Designing an antibody Fv against a Pseudomonas DUF3077 protein

The starting design was an antibody Fv lying across the helices of its target, a DUF3077 domain-containing protein from Pseudomonas. None of these binders was made or assayed, so every structure and effect on binding is a computed prediction.

Target, possibly a single domain of the protein: MVASENISEMTMKKLVPDPPVTDLTYQAAKSQATQVMDILSNTILQYLDAEAPDLRSTLLENMSTQTALLHALLAHIKAQEAQA

Starting design: VH: EVQLQQSGPDLVKPGASVKISCKTSGYTFTNPYMHWVKQSHGKSLEWIGGINTRSGRASYNQKFKDKATMTVDKSSSTGYMELRSLTSEDSAVYYCTRGSYDSRSRNTLAYWGQGTLVTVSS VL: DIQMTQTTSSLSASLGDRVTITCSASQGIHNSLNWYQQKPDGTVKLLIYYASNLASGVPSRFSGSGSGTDYSLTISNLEPEDIATYYCQQSLIFPFTFGGGTKLEIK

Co-folded model of the target and the binder:
């Protein structure tokens, strides 16, 4: 990478966030919702069997984030189906 | 003892496809996921995707969704990953991994195969 | 996607040293951070899960700490078998993502 392009590309990559859920196609949103359901399922199972308070707290925070993402994806899917 | 045994190395031509196998032994069903990871020459690890070996449902890293296809054969406890339209950028070591069935570490990559070297050369 | 960064790509230390390897995430990952050891022969093993929990069979000289976006792996008494590359990885959401690795060498 040339020095000036290297800096610009690094800055642009760091400043470009992941696309919002609302930019996903219908099929991409359904696929991503399935992915979130899979990891959330495992996190729930970990939480149900965890005994250490710090681990339980961590798993609750993980589940909260995963649940929020799933909610956003389902809302997007619902909106797309209403437009069809 | 959990063991993941992968197929041997492949030397392939650009444009071809390769199918890597990963046989699991000693693993219990409580965590059905098998994952695939790419390691480019001496560098970073990239998660390709994971497949629920019970349902056959796969989750792909978007980067690899048009490159890789994961499948399972439940009767032989063997997972497969096919890489298609190979280029020199696909030359790497590919690992299969499985999450732990320990309740505390299910979302980890606890067990790893030995890796399969794929070399794409003209 | 959550980006994981290990700014130190290579580290040199003496036997018996205390070594710390760092890792940062592009967003908070709520301690959903794992550490892996890759030996020179390519063998990979889980060391630490959820930031600070020691995986089964891993020597107690390994420990993990951190929170939010900043995490570290510490080896308290470097042994010859600890020559390896160490990777952090987040497991909060798919895609799972890894740091670039820190190669540990003995002086």
């Amino acid at each position: 990478m040339v020095a000036s392009e290297n800096i610009s590309e690094m800055t642009m990559k760091k400043l470009v966030p992941d696309p919002p859920v609302t930019d996903l196609t219908y099929q991409a949103a359904k696929s991503q919702a399935t992915q979130v359901m899979d990891i959330l399922s495992n996190t729930i199972l970990q939480y149900l069997d965890a005994e250490a308070p710090d681990l339980r707290s961590t798993l609750l925070e993980n589940m909260s984030t995963q649940t929020a993402l799933l909610h956003a994806l389902l809302a997007h899917i619902k909106a797309q189906e209403a437009q069809a | 003892e959990v063991q993941l045994q992968q197929s041997g190395p492949d030397l392939v031509k650009p444009g071809a496809s390769v199918k890597i196998s990963c046989k699991t032994s000693g693993y219990t069903f409580t965590n059905p996921y098998m994952h695939w990871v790419k390691q480019s020459h001496g560098k970073s690890l990239e998660w390709i995707g994971g497949i629920n070996t019970r349902s056959g449902r796969a989750s792909y890293n978007q980067k690899f969704k048009d490159k890789a296809t994961m499948t399972v054969d439940k009767s032989s406890s063997t997972g497969y990953m096919e890489l298609r339209s190979l280029t020199s950028e696909d030359s790497a070591v590919y690992y299969c991994t499985r999450g732990s069935y320990d309740s505390r570490s299910r979302n980890t990559l606890a067990y790893w195969g030995q890796g399969t070297l794929v070399t794409v050369s003209s | 996607d959550i980006q994981m960064t290990q700014t130190t790509s290579s580290l040199s230390a003496s036997l018996g040293d205390r070594v710390t390897i760092t890792c940062s995430a592009s967003q908070g990952i709520h301690n959903s951070l794992n550490w892996y050891q890759q030996k020179p022969d390519g063998t990979v093993k889980l060391l630490i899960y959820y930031a600070s929990n020691l995986a089964s069979g891993v020597p107690s000289r390994f420990s993990g700490s951190g929170s939010g976006t900043d995490y570290s792996l510490t080896i308290s008494n470097l042994e010859p078998e600890d020559i390896a590359t160490y990777y952090c990885q987040q497991s909060l959401i798919f895609p799972f993502t890894f740091g670039g690795g820190t190669k540990l060498e003995i002086k």

Numbering runs sequentially along each chain. H: and L: mark the antibody's heavy and light chains, and target residues have no prefix.

On the heavy side, H:Y33 hydrogen-bonded to D38, H:R57 formed a salt bridge with it, and CDR-H3 lay along the helix from I39 to D49. On the light side, CDR-L1 met the stretch from T58 to T65, L:Y50 rested against Q46, L55 and L59, and CDR-L3 spanned from Q35 and I39 to N62, T65 and Q66. This design was the first baseline.

1. With H:R106->I and L:Y50->N, affinity was expected to stay about the same. The Fv sat differently, and position 106 of CDR-H3 traded N42, L45 and Q46 for T58 and L59. The shorter L:N50 kept none of the tyrosine's contacts, including its hydrogen bond to Q46. The new pose may have offset those losses, and the baseline stood.

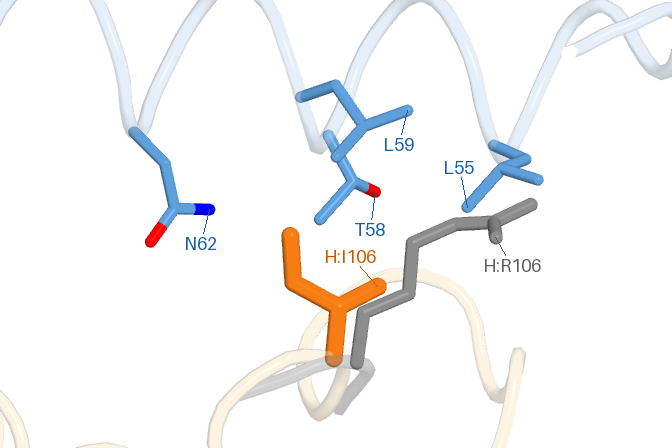
H:R106->I near L55, T58, L59 and N62, with the old binder laid onto the new pose; old side chains are gray, new ones orange and target residues blue. Only one of the repeated predictions is pictured each time, with dashes for its possible hydrogen bonds; the discussion ignores those that don't recur across predictions.

2. H:R57->Y with L:I93->D was expected to reduce affinity. The variant could not be placed reliably, so its contacts are unknown. Tyrosine could not reproduce the arginine's salt bridge to D38, and aspartate put a charge where isoleucine had grazed I39, Q66 and L69, a largely nonpolar spot.

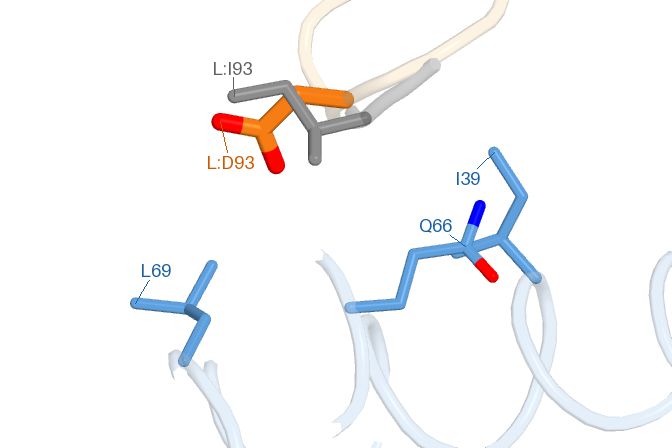
L:I93->D with I39, Q66 and L69, the variant laid onto the earlier pose.

3. Pairing H:S59->F with L:N53->E was also expected to lower affinity, and the pose was uncertain. The small serine in CDR-H2 had sat against Q35, where a phenyl ring may not fit. In CDR-L2, the asparagine had only brushed L55, which offers a glutamate no charge partner.

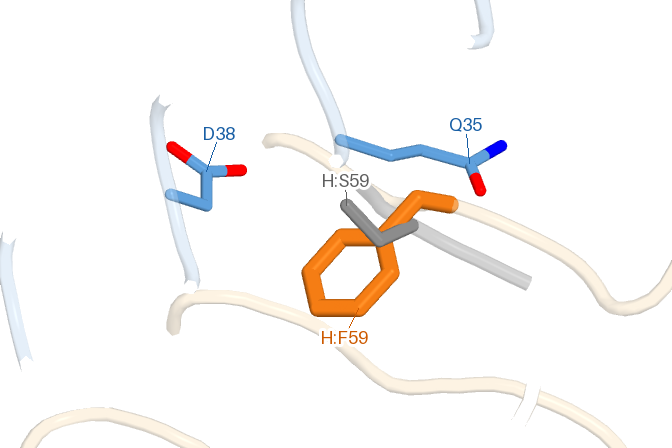
H:S59->F beside Q35 and D38.

4. For H:R57->T plus L:S32->Q, the expectation was reduced affinity. No dependable pose emerged. Threonine gave up the charge that had paired with D38, while glutamine may have been too long to copy the serine's hydrogen bond from CDR-L1 to N62.

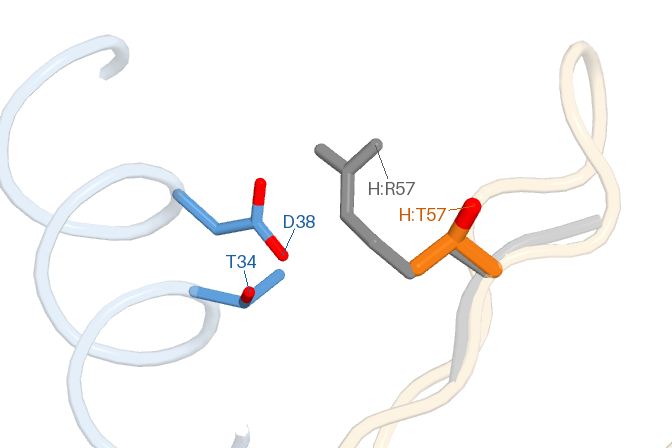
H:R57->T with T34 and D38, the variant laid onto the earlier pose.

5. L:H30->V and L:F94->Y together were expected to enhance affinity. Valine gave up the histidine's hydrogen bond to T65 but kept the backbone bond to N62 and nestled against E61, N62 and T65. Tyrosine covered Q35 and I39 as phenylalanine had. Elsewhere, L:D1 lost both its backbone bond to D18 and its like-charge approach to it. Closer packing or less repulsion could explain the gain, and this became the baseline.

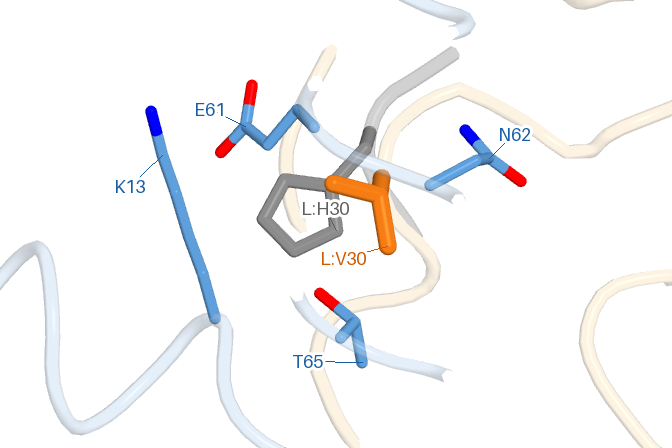
L:H30->V among K13, E61, N62 and T65.

6. The combination of H:N107->G and L:F96->Y was expected to reduce affinity. The asparagine had hydrogen-bonded to N42, T43 and the backbone of I39, which glycine has no side chain to do. In a changed pose, L:Y96 bonded to Q35 instead of resting on I39, apparently a poor exchange for what was lost.

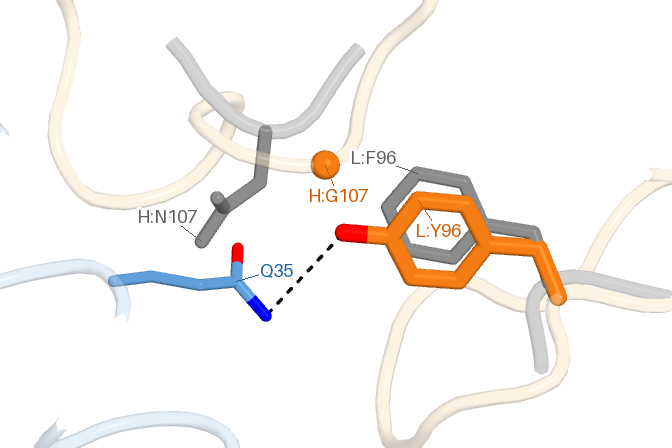
H:N107->G and L:F96->Y near Q35, the old binder laid onto the new pose.

7. H:S105->N with L:I93->K was expected to cut affinity sharply, and left the pose unresolved. The serine had just reached Q46, and the isoleucine I39 and L69. Such light contacts explain little, although charges of both signs at L:93 had now accompanied losses, suggesting a preference for a nonpolar residue.

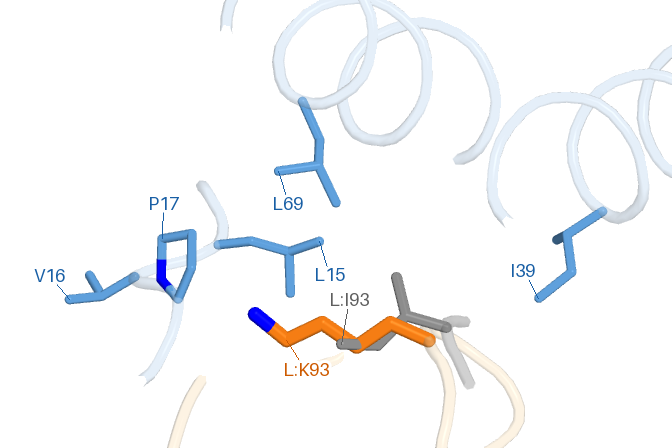
L:I93->K with L15, V16, P17, I39 and L69, the variant laid onto the earlier pose.

8. Introducing H:Y33->K and L:S91->R was expected to reduce affinity greatly. Again the model could not settle on a placement. Lysine might in principle pair with D38, but it lacks the ring that had lain against that residue in the starting design. Arginine brought bulk and charge to a CDR-L3 position on the edge of I39, where both were probably unwelcome.

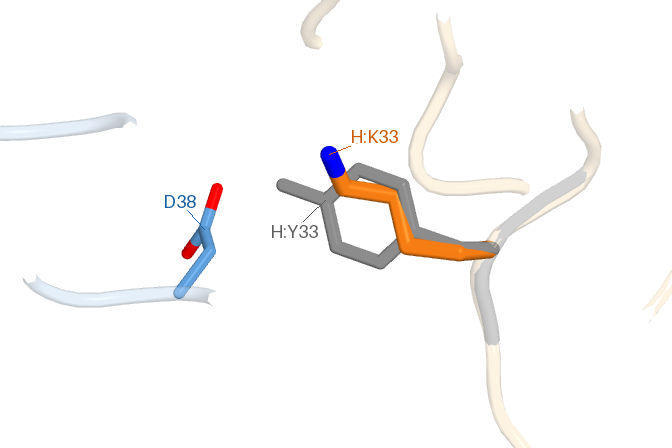
H:Y33->K with D38, the variant laid onto the earlier pose.

9. Two CDR-H3 mutations, H:R106->P and H:T108->V, were expected to enhance affinity. Proline kept the arginine's contact with N42 but not those with L45 and Q46, and H:S103 left D49. Neither threonine nor valine at H:108 steadily touched the target. The contacts do not explain the gain, though proline may have stiffened the loop. Both mutations entered the baseline.

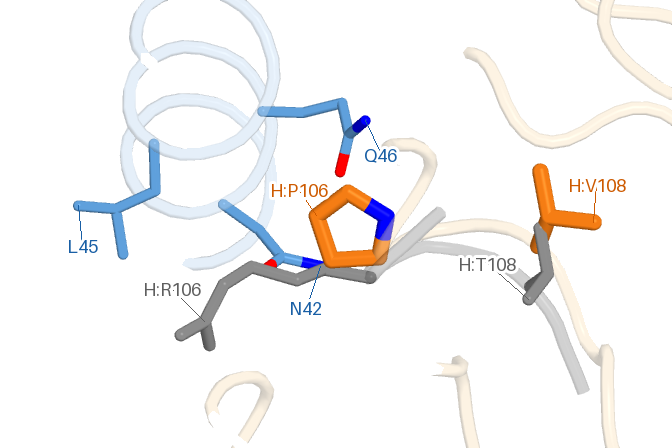
H:R106->P and H:T108->V near N42, L45 and Q46.

10. When H:N107->G was combined with L:L92->Q, a large drop in affinity was expected. Glycine again lost the bonds to N42 and T43. Glutamine kept the backbone bond to Q66 but none of the leucine's packing against L15, N62, T65 and Q66. As the pose shifted, L:Q27 released L15 and V16, and H:Y33 replaced H:S59 in bonding to D38. Either mutation could have driven the loss.

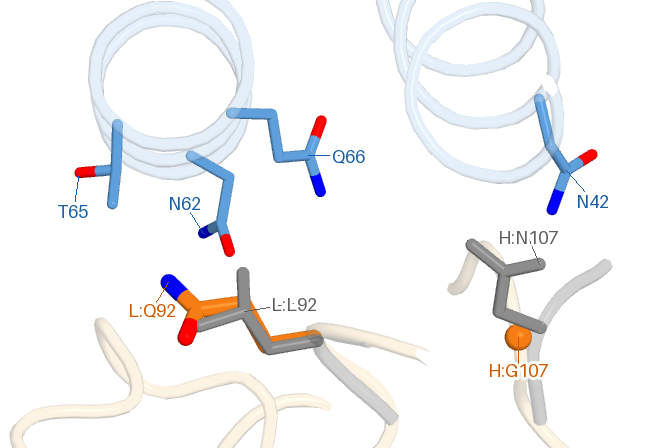
L:L92->Q and H:N107->G with N42, N62, T65 and Q66, the old binder laid onto the new pose.

11. H:R104->T with L:Q27->L was expected to reduce affinity steeply. The arginine had lain against D49 and bonded to its backbone, while the glutamine had touched L15 and bonded to the backbone of V16. Neither replacement held a contact, and the shifted Fv also drew L:L92 and L:I93 away from L15. Leucine cannot hydrogen-bond through its side chain, which may have loosened the hold on this target loop.

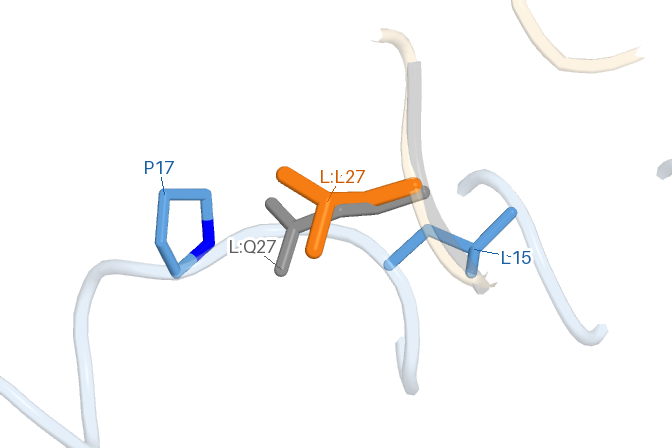
L:Q27->L with L15 and P17, the old binder laid onto the new pose.

12. The variant carrying H:S59->N and L:L92->S was expected to lose much of its affinity. Asparagine still bonded to D38 but left Q35, and serine kept only the backbone bond to Q66. The pose moved, L:Q27 and L:I93 came off the loop at L15 and V16, and L:D1 regained its bond to D18. As in variant 10, a polar residue at L:92 lost the packing, suggesting that the leucine side chain mattered.

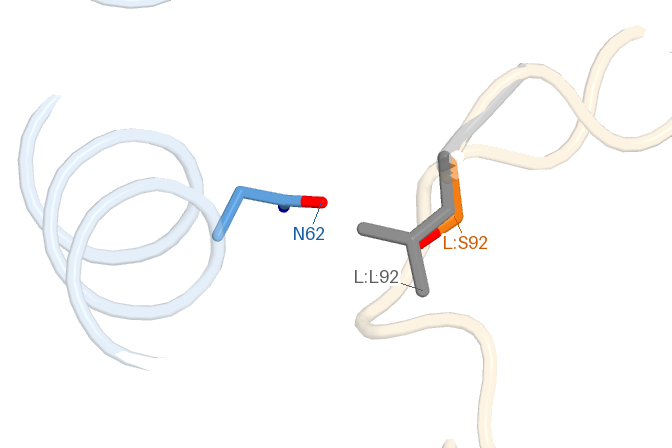
L:L92->S near N62, the old binder laid onto the new pose.

13. H:R57->D and H:R104->N were expected to leave affinity essentially unchanged. The salt bridge to D38 disappeared, and asparagine stayed against D49 without the backbone bond. Neither arginine seemed indispensable, which points some suspicion at the light-chain mutations in variants 2, 4 and 11. The baseline was kept.

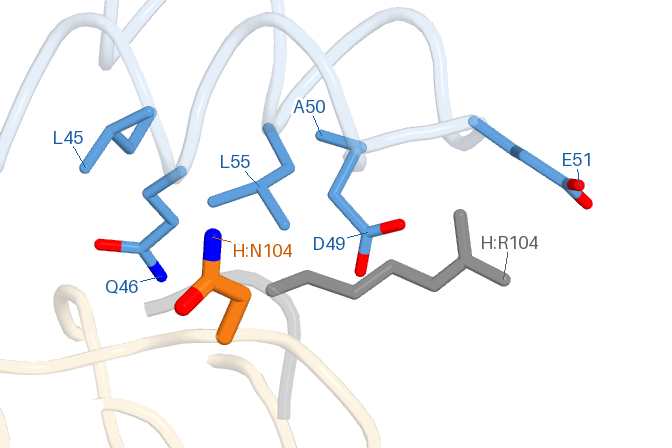
H:R104->N with L45, Q46, D49, A50, E51 and L55.

14. H:S103->K together with L:N31->K was expected to enhance affinity. Where serine had only skimmed Q46, H:K103 stretched along D49 and E51 and formed a salt bridge with E51. L:K31 lightly touched E9 as well as T58, which the asparagine had also grazed. H:P106 lost N42 and H:N107 lost its bond to T43. Matching the acidic patch was the likeliest benefit, though the lysines were not tried separately. This became the baseline.

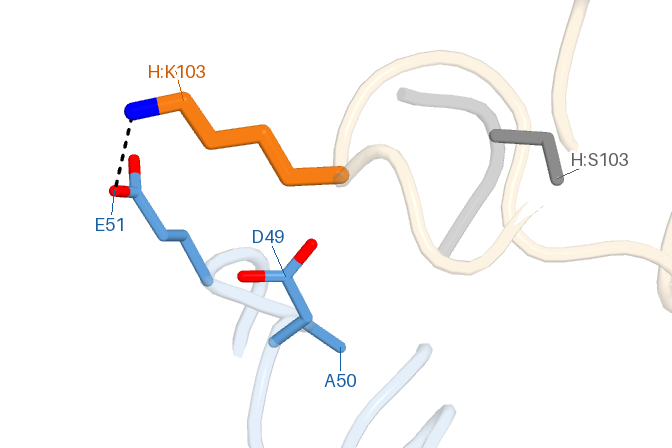
H:S103->K with D49, A50 and E51, the old binder laid onto the new pose.

15. With H:N31->A and H:K103->R, affinity was expected to fall. Alanine lost a faint contact with N42, and arginine, despite its charge, engaged neither D49 nor E51. The pose shifted, restoring the bond from H:N107 to T43 but separating L:Q27 from V16 and L:I93 from L15. Positive charge alone was apparently not enough.

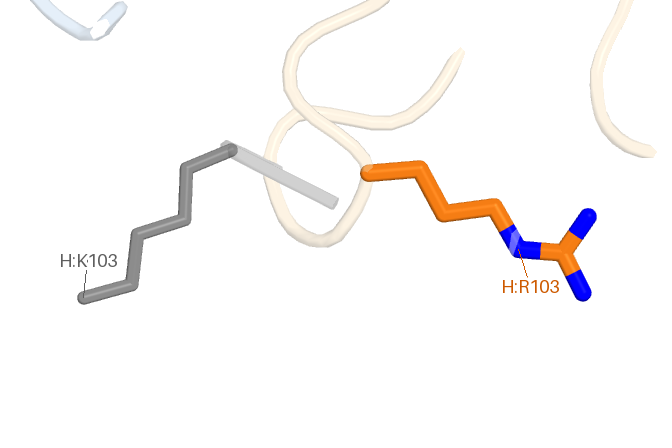
H:K103->R, the old binder laid onto the new pose, with no target residue close enough to draw.

16. For H:P106->Q and H:V108->L, little change in affinity was expected. Both old residues had been at the fringe of Q46. Glutamine now lay against Q46 and D49, and leucine against N42 and Q46. The added contact may have been offset by a more flexible loop, and neither mutation was kept.

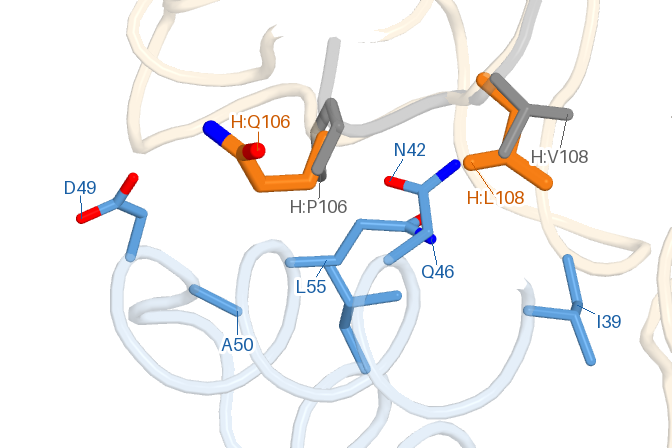
H:P106->Q and H:V108->L with I39, N42, Q46, D49, A50 and L55.

17. L:V30->A with L:I93->L was expected to give similar affinity. Alanine retained E61 and the backbone bond to N62, but no longer packed against N62 or T65. Leucine met L69 where isoleucine had met L15. In the shifted pose, H:R57 gained contact with D38 and L:Q27 lost its bond to V16. These nonpolar swaps seemed tolerable, but the baseline remained.

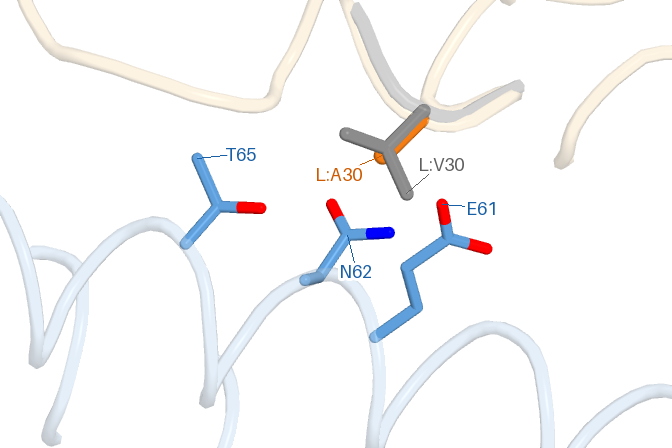
L:V30->A with E61, N62 and T65, the old binder laid onto the new pose.

18. H:Y101->S combined with H:K103->V was expected to reduce affinity. Serine lost the tyrosine's contact with L45, and valine, short and uncharged, only grazed D49 and made no salt bridge. The pose shifted, bringing H:R104, H:S105 and H:P106 against D49, Q46 and N42, while the light chain lost contacts with L15 and V16. The new contacts apparently did not compensate.

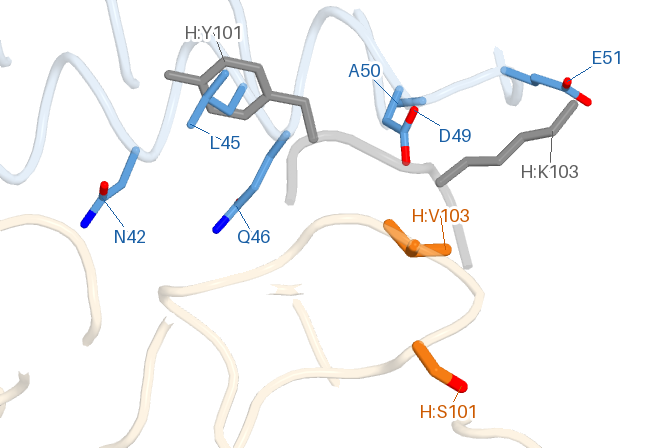
H:K103->V and H:Y101->S with N42, L45, Q46, D49, A50 and E51.

The best design was variant 14, carrying H:S103->K, H:R106->P, H:T108->V, L:H30->V, L:N31->K and L:F94->Y. Its interface was modelled with confidence, and it was expected to bind far more strongly than the start.

Final design: VH: EVQLQQSGPDLVKPGASVKISCKTSGYTFTNPYMHWVKQSHGKSLEWIGGINTRSGRASYNQKFKDKATMTVDKSSSTGYMELRSLTSEDSAVYYCTRGSYDKRSPNVLAYWGQGTLVTVSS VL: DIQMTQTTSSLSASLGDRVTITCSASQGIVKSLNWYQQKPDGTVKLLIYYASNLASGVPSRFSGSGSGTDYSLTISNLEPEDIATYYCQQSLIYPFTFGGGTKLEIK

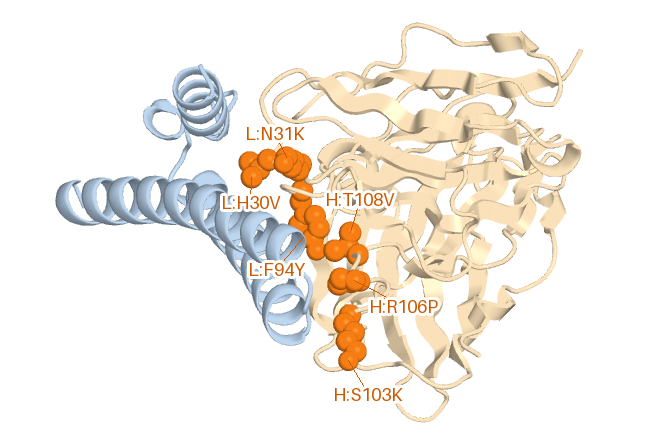
The final complex, with the target pale blue, the binder pale orange and side chains that differ from the start as orange spheres.

What did this target want? Mutations always came in pairs, so the lessons for single positions are inferences. The predictions favored lysine at H:103 reaching D49 and E51, with H:Y101 against L45. Around E61, N62, T65 and Q66, they favored a small nonpolar residue at L:30, the short hydrogen-bonding L:S32 and leucine at L:92. The loop at L15 and V16 was held by the polar L:Q27 and the nonpolar L:L92 and L:I93. Aromatic rings at L:94 and L:96 covered I39, and the small H:S59 fitted between Q35 and D38. L:Y50 lay over Q46, L55 and L59, though a different pose managed without it.

The predictions argued against charge at L:93, a bulky charged residue at L:91, polar replacements at L:92, glycine at H:107, lysine at H:33, and arginine or valine in place of H:K103. They gave no clear reward for extra bulk at H:106 and H:108, and did not require the salt bridge from H:57 to D38.